# A nanobody against a bacterial BON domain-containing protein

The starting design is a 119-residue nanobody that lies across helical, loop and strand residues of its target, a bacterial BON domain-containing protein. All structures and binding effects described here are computed predictions, with no experimental measurement behind them.

Target, possibly one domain of the full protein: MNNASDDSGTQNTGQSTMPTYQIRLQGHLSPQWTAWFEELTITSEANGVTVLTGPVVDQAALYGLLRKVRNLGMPLLSVMQIAGDAEDQ

Starting design: EVQLVESGGGVVQPGGSLRLSCAASGSTDDIYAMYWYRQAAGIERELIATIDDNGAIYYVDSVKGRFTISRDNSENTMYLQMNSLRAEDTGLYYCAALLLAGDRVNTYWGQGTLVTVSS

In silico complex, binder last:
């Protein structure tokens, strides 16, 4: 959460700069769960970590995503914004 | 929101033990997970252990079997028991808490407590 009051993001139509997040979970996520995370790419790292990567438009979307992650029962290792400007912080 | 205060760091010989504490205050019922990180000089901060609000626990391989994370909800305090300490465990140890509240996601950090393992 960083940021939002004044505008300091793109005022004139910054939709092409939607924030991208990486969420790391301990354990392997079966590919059949991809429908829960339609906008995200699911990858695996060698140490048994599942990484969800993709666009998350705002804090409420991030909140909703983490509620879905909570239902998986997998330890949440990190939540990192890796690209894009934060909406309104 | 929460405030986090670490304590328990110090100087110890290799093979020794320390117990770190992280006392949380504020909106502690909204904590989704708490974390211990450590940072050695010149290296990025690394996650070493987690405990979530369901009690699920994770350790990185380098500390498994030596470190134990726990949480005492009656005192709103997380602990890290560190046994069989090695020189490579030297660094600043931070606690962090991830909160989900009010349709927002926030992470809060303590100031860190220094652990030095030297003979």
């Amino acid at each position: 959460m960083n940021n939002a009051s004044d505008d300091s993001g793109t005022q004139n139509t910054g939709q092409s700069t939607m924030p991208t997040y990486q969420i790391r979970l301990q354990g392997h996520l079966s590919p059949q769960w991809t429908a829960w995370f339609e906008e995200l790419t699911i990858t695996s790292e060698a140490n048994g970590v599942t990484v969800l990567t993709g666009p998350v438009v705002d804090q409420a979307a991030l909140y909703g995503l983490l509620r879905k992650v909570r239902n998986l029962g997998m330890p949440l290792l990190s939540v990192m914004q890796i690209a894009g400007d934060a909406e309104d912080q | 929101e929460v405030q986090l205060v670490e304590s328990g760091g110090g100087v110890v010989q290799p093979g020794g033990s320390l117990r770190l504490s992280c006392a949380a205050s504020g909106s502690t019922d909204d904590i989704y997970a708490m974390y211990w990180y450590r940072q050695a000089a010149g290296i990025e901060r690394e996650l070493i252990a987690t405990i979530d609000d369901n009690g699920a626990i994770y350790y990185v391989d380098s500390v498994k079997g030596r470190f134990t994370i726990s949480r005492d909800n009656s005192e709103n305090t997380m602990y890290l028991q560190m046994n069989s300490l090695r020189a490579e465990d030297t660094g600043l140890y931070y606690c962090a808490a991830l909160l989900l509240a009010g349709d927002r996601v926030n992470t809060y950090w303590g100031q860190g407590t220094l652990v030095t393992v030297s003979s």

Numbering runs sequentially along each chain, without an antibody numbering scheme. In CDR1, the first binding loop, Y32 rests on target R70 and L76 and hydrogen-bonds to the R70 backbone, while Y35 hydrogen-bonds to the L76 backbone. In CDR2, D53 forms a salt bridge with target R70, and Y58 lies against target Q26 and L77. The binder's framework residue L47 also meets L77.

CDR3 covers a helical stretch of the target, placing L100 on Y63 and L66, D103 on A60, and V105 on L62, Y63 and L66. V105 also makes a backbone hydrogen bond to target Q59.

Each trial makes one substitution in the parent sequence, meaning the best binder so far, and is judged against that parent.

## CDR2 on the strands, CDR3 on the helix

Trial 1 is Y58->H, and its predicted effect on affinity is strongly detrimental. Tyrosine covers the target's strand residues Q26 and L77, whereas the histidine variant cannot be placed reliably on the target. A smaller, more polar ring may cover this patch poorly. Y58 stays.

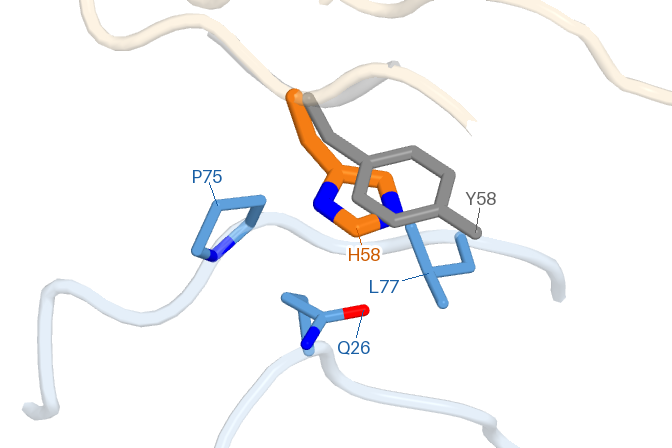
Y58->H is overlaid on the parent's pose near target Q26, P75 and L77, with the old side chain gray, the new one orange and target residues blue. Each close-up shows one of several predicted models, with close polar atoms joined by dashes; the text counts only contacts that most of the models share.

In trial 2, the R104->I variant is predicted to bind far more weakly than the parent sequence. This CDR3 arginine only grazes target Q59, Y63 and Q89, yet isoleucine leaves the binder without a dependable modelled position. Such light contacts do not explain the loss, and R104 is retained.

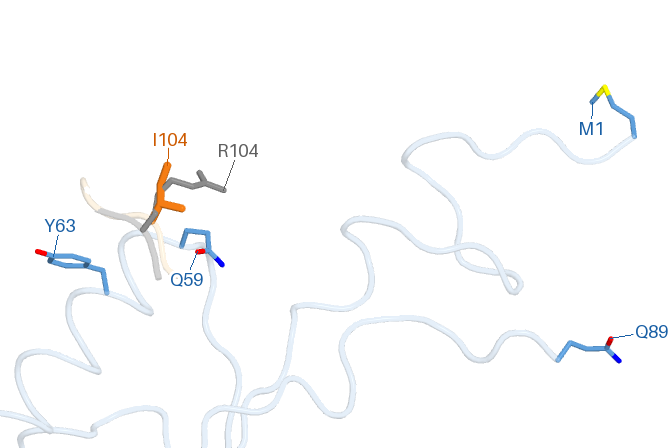
R104->I is shown with target Q59, Y63 and Q89.

The binder bearing Y58->W, in trial 3, is expected to stick to the target better than the parent sequence. Tryptophan keeps the contacts with target Q26 and L77, reaches P75 and adds a hydrogen bond to Q26. Elsewhere, binder R104 comes to rest against target D88. The indole ring offers both a broad nonpolar face and an NH donor, which probably suits this mixed surface. W58 is carried forward.

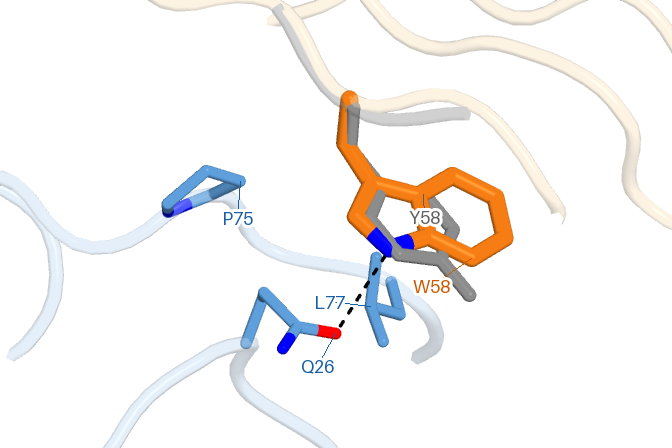
Y58->W is shown with target Q26, P75 and L77.

The takeaway for D103->E, in trial 4, is that predicted binding improves. In the parent, this CDR3 aspartate touches target A60, and their backbones share a hydrogen bond. Glutamate gives up that bond but lies against both A60 and Y63. Its extra methylene plausibly supplies the reach while preserving the charge. E103 joins W58 in the parent sequence.

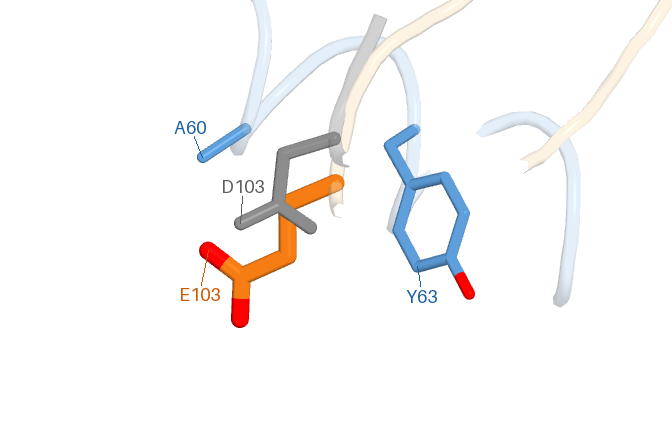
D103->E is shown with target A60 and Y63.

## CDR1 and CDR3 along the helical face

Trial 5 makes Y32->E in CDR1, with a strongly detrimental effect on computed affinity. The tyrosine's packing against target R70 and L76 gives way to salt bridges with R67 and R70, and binder D52 also pairs with R70. Salt bridges can look attractive, but charged groups pay to shed water, and here they apparently fail to compensate for the lost ring. Y32 stays.

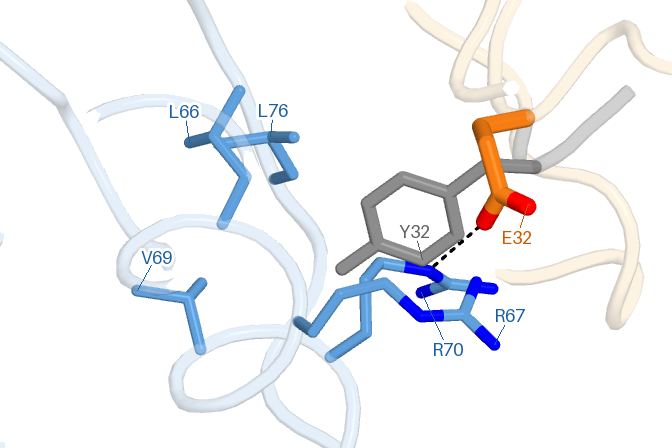
Y32->E is shown with target R67, R70 and L76.

In the V105->L variant of trial 6, the modelled association is much weaker than in the parent sequence. Valine nestles among target L62, Y63 and L66 and makes a backbone hydrogen bond to Q59. With leucine, no trustworthy arrangement of the complex emerges. The site may be too snug for a longer, differently branched side chain, so the shared hydrophobic character is no guarantee of fit. V105 is kept.

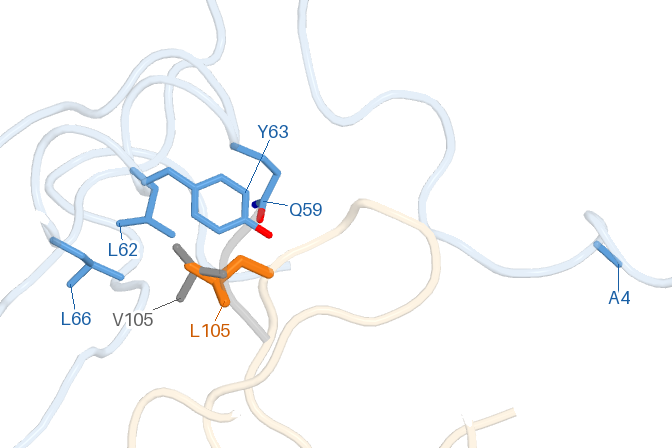
V105->L is shown with target Q59, L62, Y63 and L66.

Trial 7 repeats R104->I, now alongside W58 and E103, and this binder is predicted to stick far worse than the parent sequence. Arginine and isoleucine both merely brush target Q59 and Y63, so the contacts again leave the penalty unexplained. The substitution is dropped.

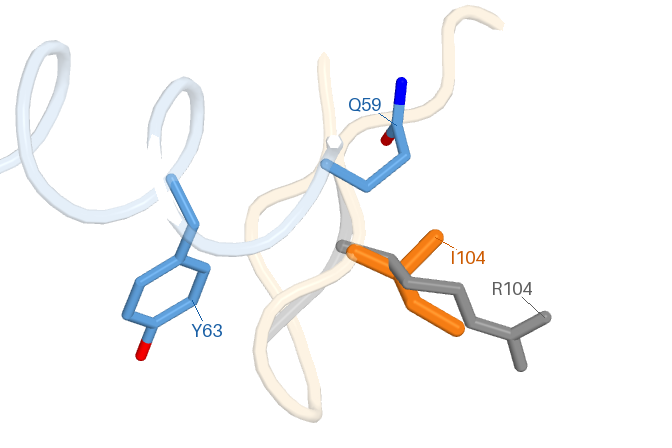
R104->I is shown with target Q59 and Y63.

## CDR2 at the target loop

For trial 8, D52->N in CDR2, the takeaway is that modelled binding improves. Aspartate has no consistent partner on the target. Asparagine hydrogen-bonds to the backbone of target M74 and L76 and leans on P75. Binder A33 also gains contact with target L76, and binder L98 with target V79.

The two side chains are nearly the same size, but the amide can donate hydrogen bonds to backbone carbonyls, which a charged carboxylate cannot. That difference likely helps seat the binder against this loop. N52 is carried forward.

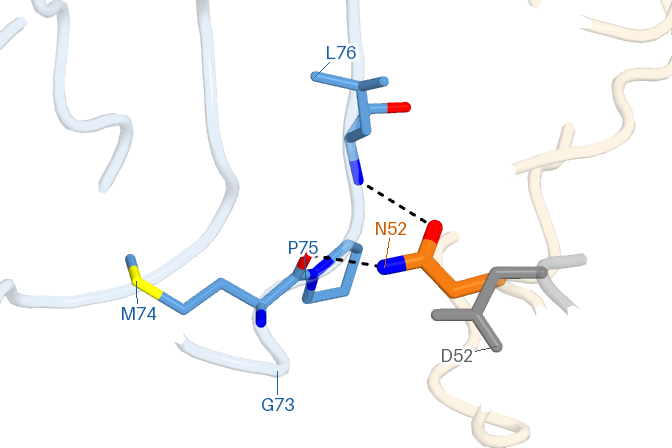
D52->N is shown with target G73, M74, P75 and L76.

## The rim and the surface from target R70 to L76

Trial 9 introduces A101->Y in CDR3, and no appreciable effect on affinity is expected. Alanine hardly reaches target Y63, and the much larger tyrosine does no more. The added bulk seems to find nothing to engage, and A101 remains.

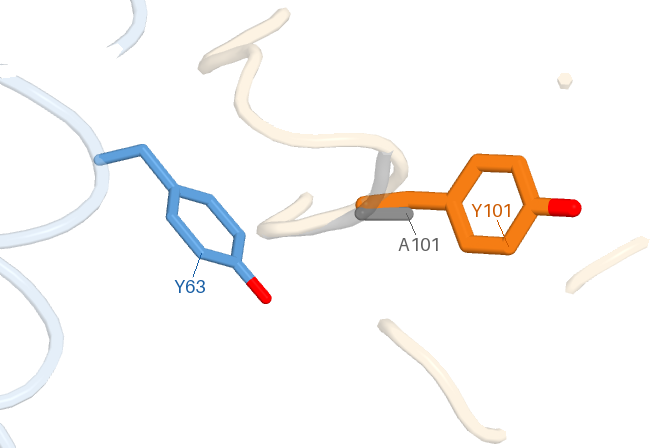
A101->Y is shown with target Y63.

In trial 10, the Y32->F variant has a predicted grip about as strong as that of the parent sequence. Phenylalanine stays on target R70 and L76 and also meets V69. The hydrogen bond to the R70 backbone disappears, as does binder A33's contact with L76. This suggests that the ring matters more than its hydroxyl. The parent keeps Y32.

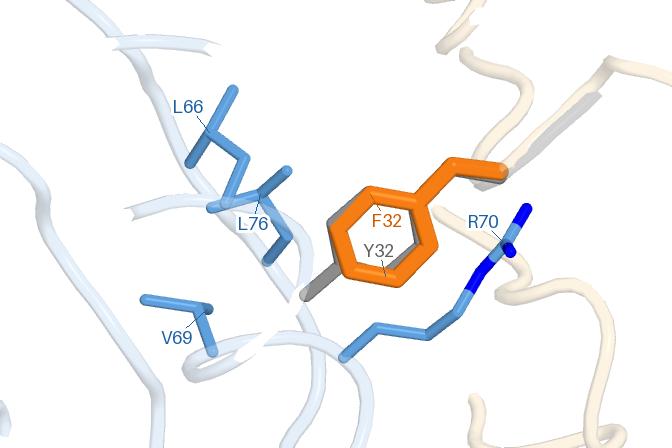
Y32->F is shown with target V69, R70 and L76.

The binder bearing R104->E, in trial 11, is computed to stick about as well as the parent sequence. Arginine rests against target Q59 in this parent, while glutamate only skims Q59 and Y63. Tolerance of a reversed charge argues that the positive charge contributes little. The parent is unchanged.

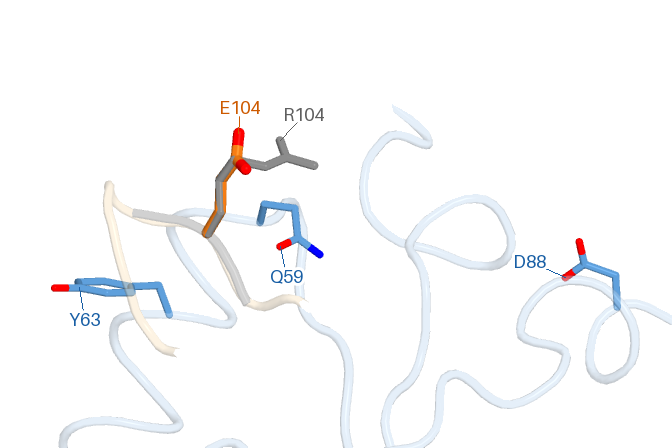
R104->E is shown with target Q59, Y63 and D88.

The takeaway for Y32->W, in trial 12, is that predicted binding deteriorates sharply. Tryptophan touches target L66 and V69 as well as R70 and L76, but lacks the hydrogen bond to the R70 backbone. Binder N52 loses its contact with target P75 and its hydrogen bond to L76, and binder A33 also leaves L76. The larger ring may gain its own contacts by displacing its neighbors. Y32 stays.

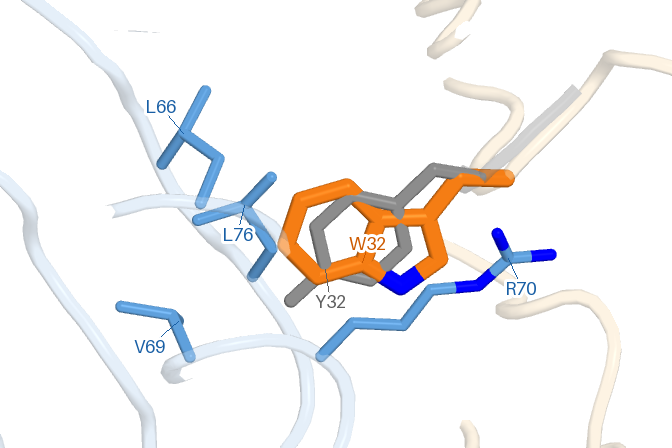
Y32->W is shown with target L66, V69, R70 and L76.

Trial 13 places I57->E in CDR2, with essentially no effect on predicted affinity. Either side chain makes only glancing contact with target P75, as befits a position on the rim. Binder N54 gains a hydrogen bond to the backbone of target G73, without evident net benefit. I57 is retained.

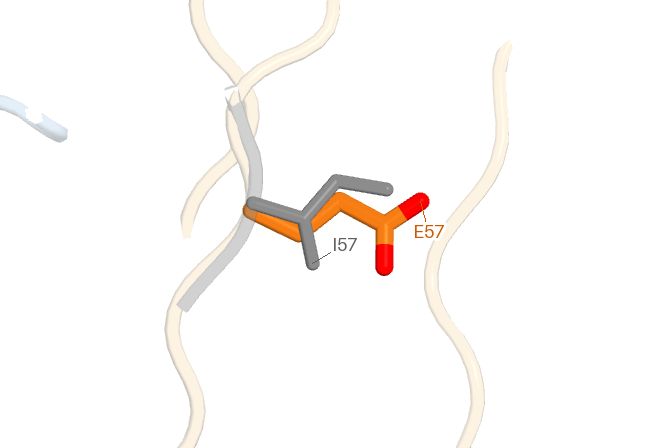
I57->E is shown with no target residue near enough to be drawn.

In the Y32->A variant of trial 14, computed binding is weaker than in the parent sequence. Alanine scarcely reaches target R70, giving up the tyrosine's packing and hydrogen bond. Binder A33, L98 and L100 lose contact with target L76, V79 and R67, respectively, although binder T50 picks up target L77. The ring may therefore help position the surrounding interface. The substitution is not kept.

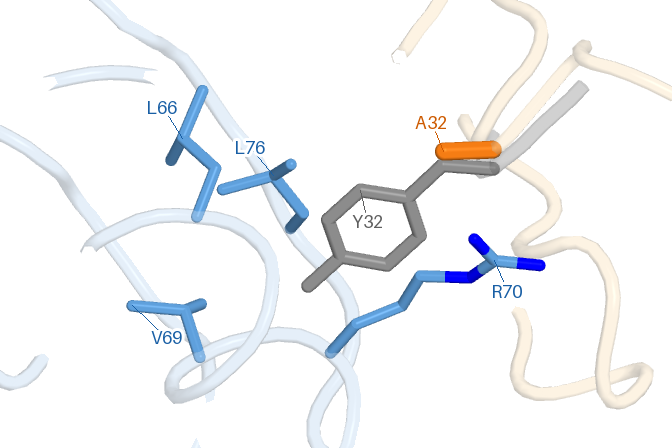
Y32->A is shown with target V69, R70 and L76.

The binder with R104->S, in trial 15, is expected to hold on about as well as the parent sequence. Serine trades the arginine's contact with target Q59 for a faint touch on Q59 and Y63, so a long side chain appears unnecessary here. With nothing gained, R104 remains.

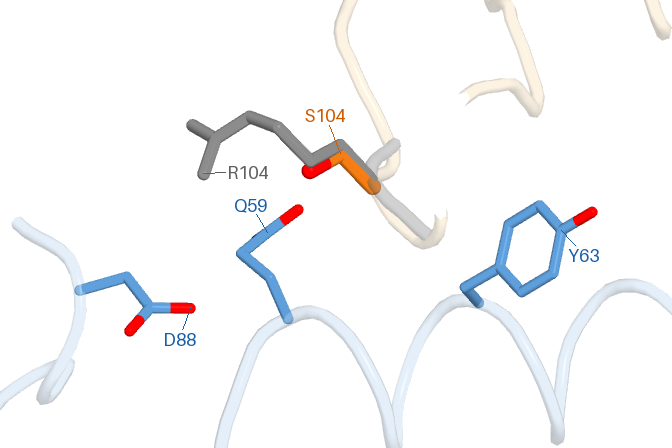
R104->S is shown with target Q59, Y63 and D88.

For N52->V, in trial 16, the upshot is that modelled binding deteriorates. Valine sits against target P75 and L76, but its side chain cannot reproduce the hydrogen bonds to the M74 and L76 backbone. Binder Y32 also loses its hydrogen bond to target R70, and binder A33 its contact with L76. As with aspartate, the missing donor is a likely cause. N52 stays.

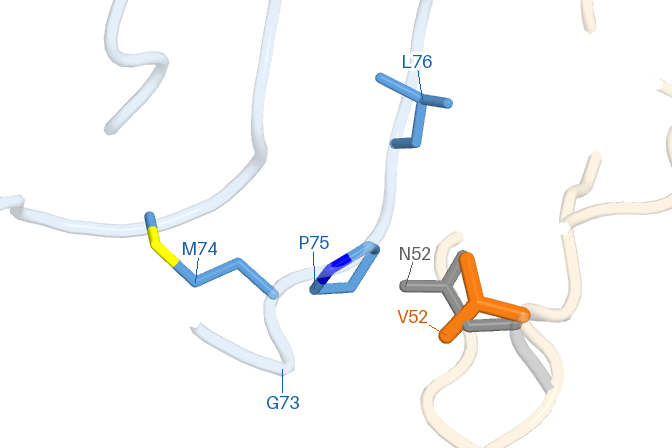
N52->V is shown with target G73, M74, P75 and L76.

Trial 17 is R104->N, and little or no effect on affinity is expected. Where arginine leans on target Q59, asparagine only brushes Q59 and Y63. Like glutamate and serine, it suggests that this position accepts varied polar side chains. The parent sequence is unchanged.

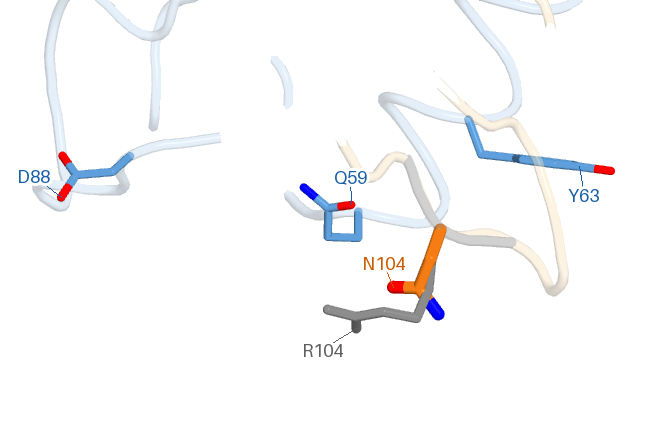
R104->N is shown with target Q59, Y63 and D88.

In trial 18, the Y32->D variant is predicted to bind far more weakly than the parent sequence. Aspartate forms a salt bridge with target R70, replacing the tyrosine's hydrogen bond and its packing on R70 and L76. Binder A33, L98 and L100 lose the same contacts as in the alanine variant. Both acids cost more than alanine does, which hints that negative charge adds a penalty beyond removal of the ring. Y32 is kept.

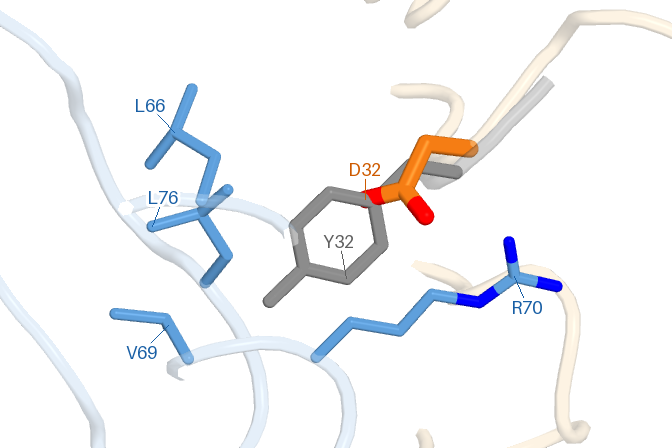
Y32->D is shown with target V69, R70 and L76.

## The whole interface

The best design combines D52->N, Y58->W and D103->E. It is predicted to bind far better than the starting design, and its interface is modelled with confidence.

Final design: EVQLVESGGGVVQPGGSLRLSCAASGSTDDIYAMYWYRQAAGIERELIATINDNGAIWYVDSVKGRFTISRDNSENTMYLQMNSLRAEDTGLYYCAALLLAGERVNTYWGQGTLVTVSS

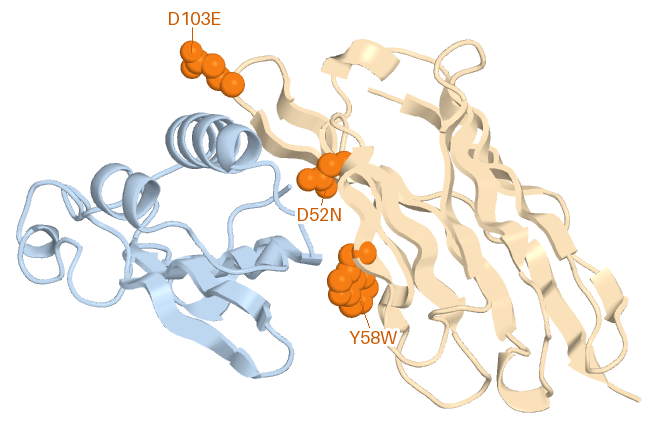
The final complex is shown with the target pale blue, the binder pale orange and the side chains that differ from the start as orange spheres.

Against the target's loop and strands, the predictions favor an amide at binder position 52 to engage the M74 and L76 backbone, and tryptophan at 58 to span Q26, P75 and L77. Over target R70 and L76, they favor tyrosine or phenylalanine at binder position 32. Along the helical face, they favor glutamate at 103 and a compact valine at 105. The binder's D53 salt bridge and its L47, L98 and L100 contacts also support the modelled interface, though no trial varies them.

Binder positions 57, 101 and 104 appear more forgiving, apart from the unexplained penalty for isoleucine at 104 in earlier parents. The predictions also disfavor an acid, alanine or tryptophan at 32, aspartate or valine at 52, histidine at 58 and leucine at 105. Overall, they favor side chains sized to the target's nonpolar patches, together with hydrogen bonds to its exposed loop backbone.